The starting design is a 73-residue helical minibinder that lies against its target, a possible inorganic diphosphatase from Lactobacillus, mainly along its fourth helix.

Target sequence: MQNYFFDFDGTICESRNIYVAAVQKAFEARGVRVPSQDEVYNAMGIPIDVSIAKWARLGHRADLAETLFHESMAEYNQIEDQMVKLFPGIKKTLNQLKLAGKTLFVCSSKTHPELAHNLDNLGLASLFTDFVGADEVVNHKPAADEIQLLADRYQLDLGDSIMLGDAKYDIRMGKNAGCATCACTWGAFDLASLAKEEPDYTAGYPTEILDF

Starting binder sequence: SDEEEEKEFIKLMEEVENASGEGLEKILKKYPQSEIEVMAAKFHKKWTEKGDKELVKKVEESERYLRFFLFFQ

In silico complex, binder last:
């Protein structure tokens, strides 16, 4: 493969723990029983305000439910930029792909300015030829729009390209674009859903990508 | 018009910042997420070029609020 399209959150960047930390910081600041990491993760698929109200009630502070909801969002806003970090092995993998003459891109659900900021802070901006945010296309993942934008811009052969991501929408986007697809499991929430998409490759650790 | 669209977007950011979870659901039914993202990128760029740091920060915060909410959906 010559061209590599990476998702950002959950693939390059470990972002799941930021949501957990935001909720936990808000509860701790109010002296309310802090939900565990597992409790917050198990709340996926439930509106977060409903889960926060439940945890507030269980902590005997149902009167703080709305306050804890707003303060959790405020905590997320304060810590997101500081807690955006690479998964282990990502920097090495990207460097080795670049040294092998491969062309690297990011396709993200973040906006382009936000993505540019994150890539600059992580010291990755120079490794990627370009990147596309959700604001730059009409149709979002799983539509092929982000990949197609880059393919048109750089005259890429999508038959010689691979989309790598941690969510079913990434695999569907790659297939819709006519790329090979890789499921990256180190940041995935739902391994069964990801496997159902029948990716061409599955990687349990970033350096495994180098063997495709 | 651009001035009317800008005023509408500023109002939307204030609604997002102050909304309950039910309020955020109503906003997202009225404005598809893709539409909000397009407006946010447009005004983030405009306000960055004008050097309006307060409005740049506000649009970034509004996007983070929605991202936090939608992550659990």

Near the end of that helix, binder Phe68, Phe71 and Phe72 settle into a largely hydrophobic patch around target Tyr19, Met44 and Ile48. Binder Arg64 and Arg67 form salt bridges with target Glu80 and Glu114, respectively, while helix 3 reaches target Pro113, Asp135 and His140.

All structures and binding effects here are computed, not measured. Each design is made from, and compared with, the best one so far, called the template.

## Design 1: Glu60Met

The substitution Glu60Met is predicted to destabilize the complex severely. Binder Glu60, on helix 4, has no consistent partner on the target, and the methionine variant cannot be placed reliably. The contacts therefore offer no explanation, and the starting design remains the template.

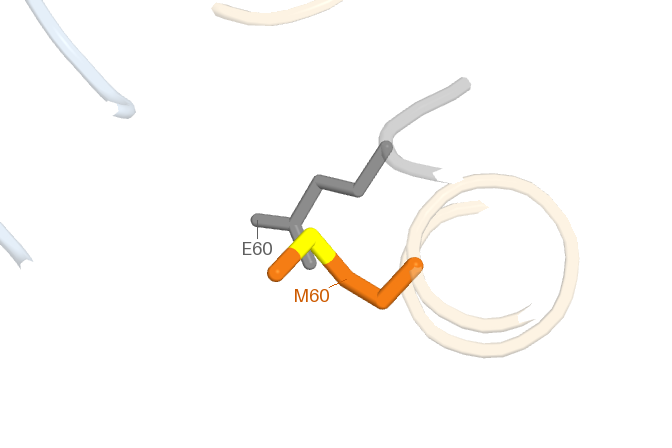
Glu60Met is laid onto the earlier pose, with the old side chain gray and the new one orange; target residues, blue in other close-ups, are too distant to appear. In every panel, a dashed line is a polar contact in that particular model; the description keeps to bonds found in a majority of the models.

## Design 2: Glu61Gln

With Glu61Gln, the design far outperforms the template in silico. On helix 4, Glu61 rests against target Asn77 and hydrogen-bonds to it. Glutamine keeps the packing without the bond, while binder Tyr65 gains contact with target Ala74 and binder Gln73 leaves target Pro47. The benefit may come from removing a negative charge near target Glu80 and Asp81. This design becomes the template.

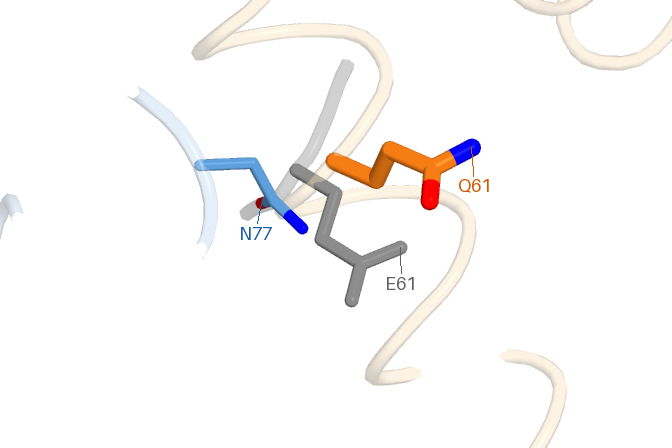
Glu61Gln is shown beside target Asn77.

## Design 3: Glu25Arg + Glu37Gln

The pair Glu25Arg + Glu37Gln makes binding much more likely, by the model. On helix 2, Glu25 only grazes target Pro47, whereas arginine forms a salt bridge with target Asp49. On helix 3, Glu37 has no lasting contact in the current template; glutamine hydrogen-bonds to the backbone of target Ser109 and lies against Thr111 and Asp135. Binder Ala41, Arg67 and Gln73 also pick up contacts with target Pro113, Lys110 and Pro47, respectively.

Both substitutions replace an acid with a side chain that meets a target aspartate, so better charge matching is a plausible reason. Neither is tested alone, so their contributions cannot be separated. Both are carried forward.

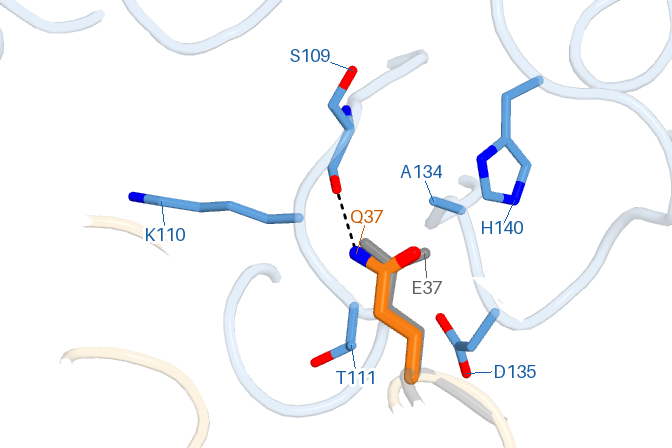
Glu37Gln is shown with target Ser109, Lys110, Thr111, Ala134, Asp135 and His140, the old binder laid onto the new pose.

## Design 4: Ala41Trp

Ala41Trp underperforms in silico. The alanine, on helix 3, fits against target Pro113 and Asp135. Tryptophan retains these neighbors and adds target His112, but its bulk may be hard to accommodate where a methyl group already reaches the surface. Added contact need not improve an interface, and the template keeps alanine.

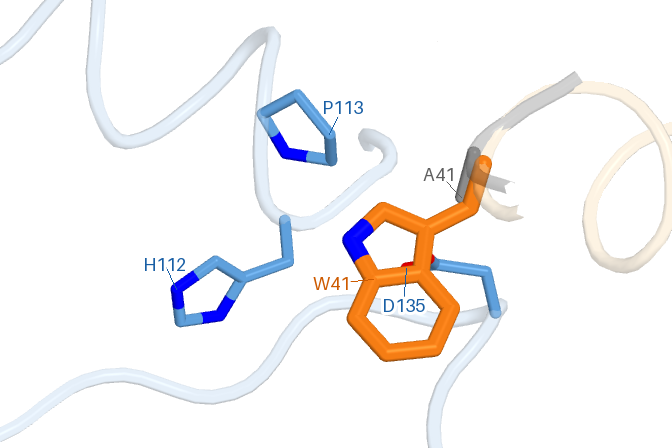
Ala41Trp appears with target His112, Pro113 and Asp135.

## Design 5: Phe72Asp

Introducing Phe72Asp is predicted to destabilize the complex. At the end of helix 4, Phe72 nestles among target Tyr19, Val40, Met44 and Ile48, and its backbone hydrogen-bonds to that of target Gly45 and Ile46. Aspartate loses this arrangement and merely brushes target Tyr19, Met44 and Phe189. A short, charged side chain probably suits this nonpolar patch poorly, and new contacts elsewhere, such as binder Phe68 with target Ile52, do not appear to compensate. Phe72 stays.

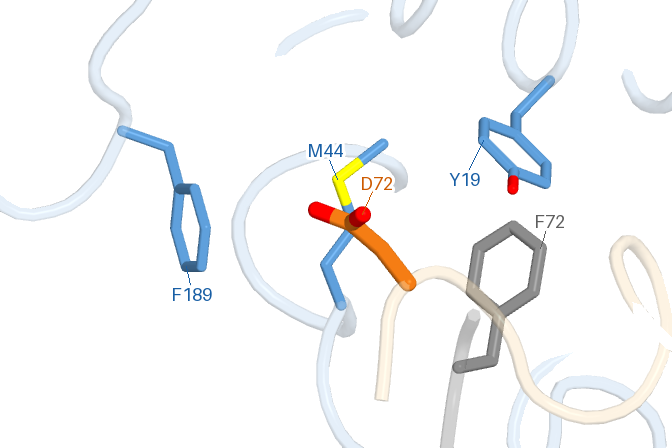
Phe72Asp is shown with target Tyr19, Met44 and Phe189, the old binder laid onto the new pose.

## Design 6: Arg64Lys

The Arg64Lys design is less likely to bind, by the model. Either helix 4 side chain lies along target Tyr76 and Asn77 and pairs with Glu80. Lysine adds a salt bridge to target Asp81 but gives up the hydrogen bond to Asn77. This suggests that arginine's broad, hydrogen-bonding guanidinium group matters beyond its charge. Arginine is retained.

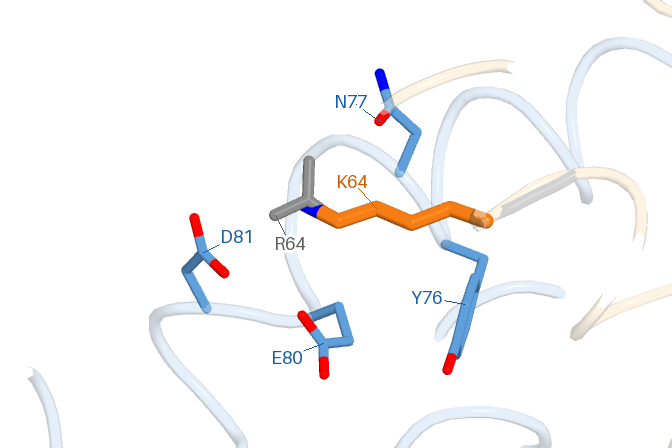
Arg64Lys is drawn among target Tyr76, Asn77, Glu80 and Asp81.

## Design 7: Val38Arg

Val38Arg leaves predicted stability about the same. The valine on helix 3 sits against target Asp135, while arginine only skims it and forms no salt bridge. Binder Glu63 gains a hydrogen bond to target Thr111, and binder Gln73 loses target Pro47. A nearby opposite charge does not guarantee pairing, and the substitution is not kept.

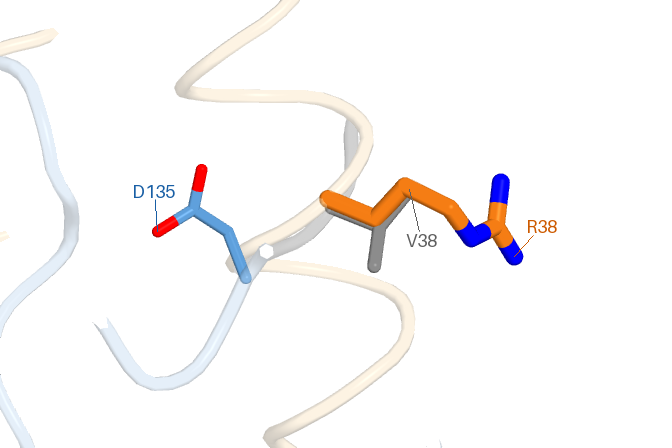
Val38Arg is shown next to target Asp135.

## Design 8: Phe71Leu

In silico, Phe71Leu underperforms by a wide margin. The phenylalanine on helix 4 spans target Arg16, Tyr19 and Met44. Leucine keeps only Tyr19, although binder Phe72 gains target Ala43. Lost packing is a tempting explanation, but the contacts alone do not establish why the penalty is so large. The template is unchanged.

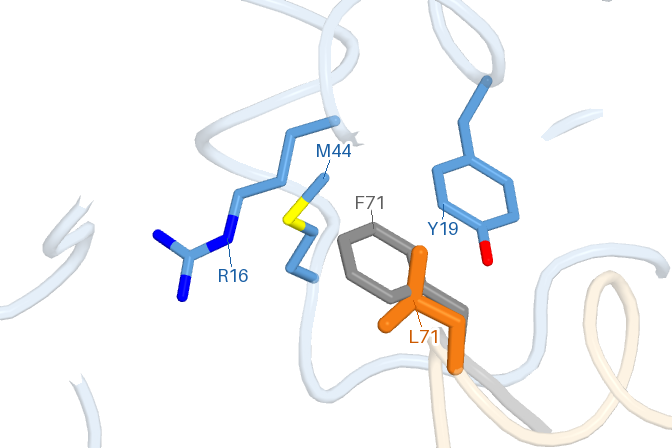
Phe71Leu appears with target Arg16, Tyr19 and Met44.

## Design 9: Phe69Ser + Gln73Arg

Together, Phe69Ser + Gln73Arg are predicted to destabilize the complex greatly. Binder Phe69, on helix 4, leans on the target's own Phe69; serine makes only glancing contact with that ring and with target Ile48 and Met73. At the binder's tail, Gln73 touches target Pro47, whereas arginine finds no stable partner. Losing the aromatic contact may be costly, but either substitution could contribute. Neither is adopted.

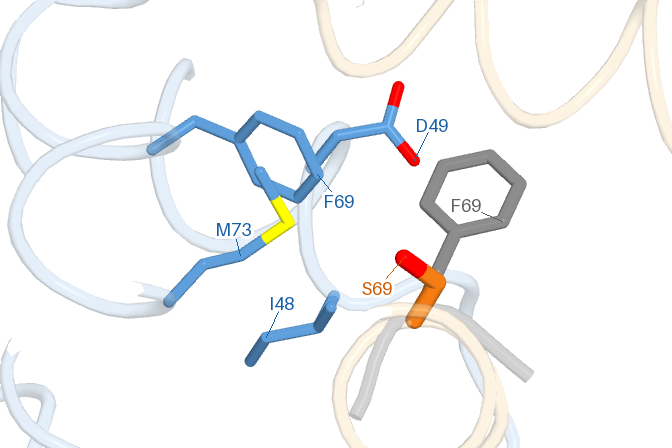
Phe69Ser is shown with target Ile48, Asp49, Phe69 and Met73.

## Design 10: Phe69Met

Phe69Met lowers the modelled likelihood of binding. Methionine still meets target Phe69, and binder Arg25 gains target Pro47, but binder Arg67 and Gln73 lose their packing against target Lys110 and Pro47. A flexible hydrophobic chain seems an incomplete replacement for a ring facing another ring, consistent with the serine-containing design. Phenylalanine stays.

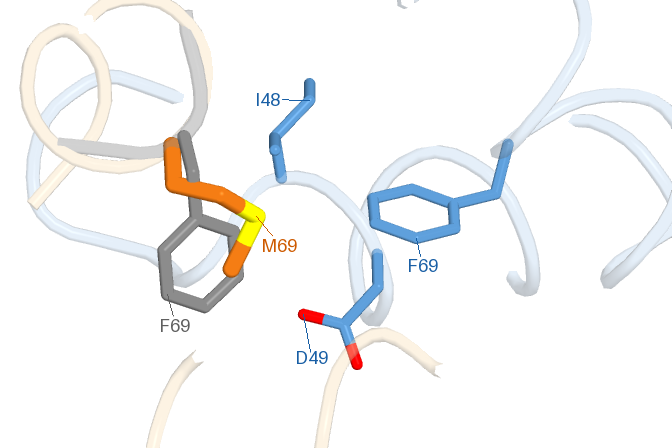
Phe69Met is drawn beside target Ile48, Asp49 and Phe69.

## Design 11: Glu17Gln + Tyr65Arg

The design carrying Glu17Gln + Tyr65Arg underperforms the template in silico. Position 17, on helix 1, scarcely reaches target His70 with either side chain. On helix 4, Tyr65 covers target Met73, Ala74 and Asn77; arginine keeps Met73 and hydrogen-bonds to His70 but loses the rest. Reduced coverage of this target helix is a plausible cause, though the paired change prevents firm attribution. Both are set aside.

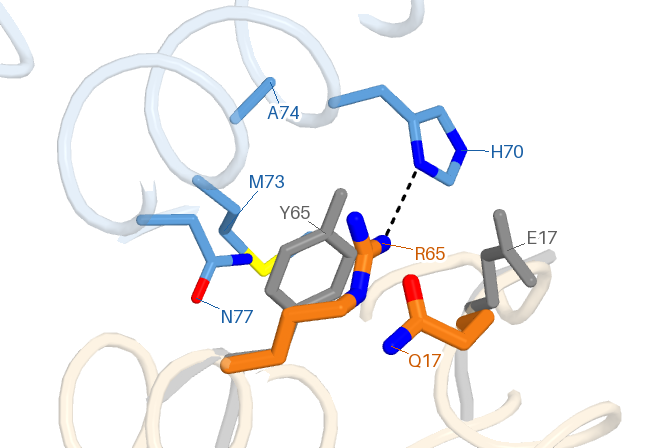
Tyr65Arg + Glu17Gln are shown with target His70, Met73, Ala74 and Asn77.

## Design 12: Phe71Ala

With Phe71Ala, binding is about as likely as before, by the model. Alanine keeps target Tyr19 but loses Arg16 and Met44. The backbone pairing also shifts: binder Phe72 releases target Gly45 and Ile46, while binder Gln73 bonds to target Met44. Since alanine sheds the same side-chain contacts as leucine, their loss alone cannot explain leucine's penalty. The template keeps Phe71.

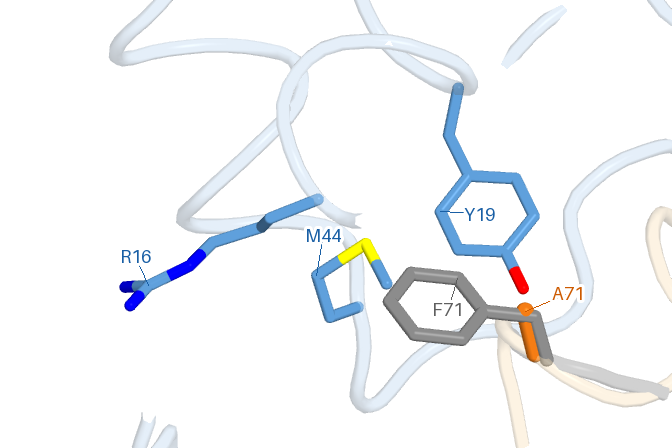
Phe71Ala is drawn with target Arg16, Tyr19 and Met44.

## Design 13: Phe71Ile

Phe71Ile performs on a par with the template in silico. Isoleucine also retains only target Tyr19, this time with no changes elsewhere. The ring thus appears dispensable, and the difference between leucine and its isomer remains unexplained. Isoleucine is not carried forward.

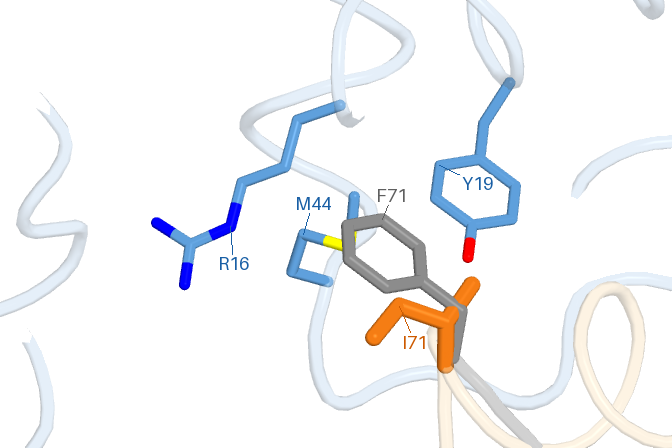
Phe71Ile is shown alongside target Arg16, Tyr19 and Met44.

## Design 14: Glu60Asp

Glu60Asp is predicted to have little effect on the complex. In the current template, Glu60 just grazes target Asn77, as does aspartate. Binder Arg67 and Gln73 lose packing against target Lys110 and Pro47 without evident cost. Shortening this peripheral acid seems tolerated, but the template stands.

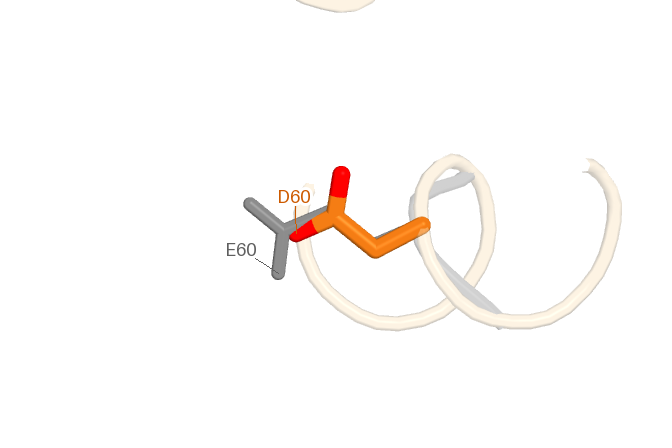
Glu60Asp is shown with no target residue near enough to draw.

## Design 15: Glu60Ile

Glu60Ile is predicted to stabilize the complex. Like glutamate, isoleucine hardly touches target Asn77. Nearby, binder Glu63 gains a hydrogen bond to target Thr111 and binder Arg64 bonds to the backbone of target Asn77, while binder Gln73 leaves target Pro47. The benefit may be indirect, through a small adjustment of helix 4. Removing the charge is not a sufficient explanation, since methionine fares badly here, albeit in an earlier template. Isoleucine is kept.

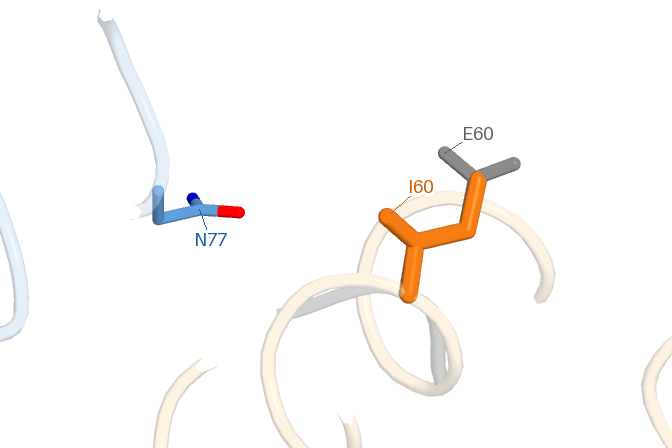
Glu60Ile appears beside target Asn77.

## The resulting binder

Design 15 ranks highest. It combines Glu25Arg + Glu37Gln + Glu60Ile + Glu61Gln, far outperforms the starting design in silico, and has a confidently predicted interface.

Final binder sequence: SDEEEEKEFIKLMEEVENASGEGLRKILKKYPQSEIQVMAAKFHKKWTEKGDKELVKKVIQSERYLRFFLFFQ

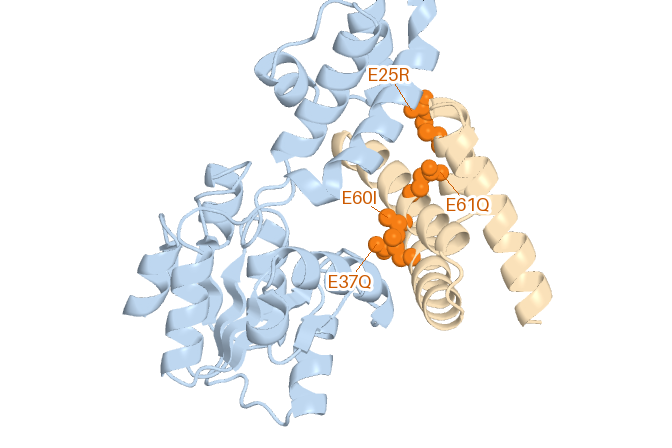
The final complex is shown with the target pale blue, the binder pale orange and the side chains that differ from the start as orange spheres.

For this target, the predictions favor an aromatic core on binder helix 4: Phe72 in the hydrophobic patch with its backbone paired to the target loop, Phe69 against target Phe69, and probably Tyr65 over target Met73. Binder Phe68 is also extensively packed, though never varied. Position 71 accepts phenylalanine, alanine or isoleucine, but leucine is strongly disfavored.

Around this core, the predictions favor side chains suited to an acidic surface. These include binder Arg64 facing target Asn77 and Glu80, neutral Gln61, and the combination of Arg25 and Gln37 near target Asp49 and Asp135. Binder Arg67, also unvaried, pairs with target Glu114, and isoleucine is the best residue tried at binder position 60. The changes to avoid in the binder are an acid at 72, loss of the ring at 69, tryptophan at 41, lysine at 64 and, at least in the starting design, methionine at 60.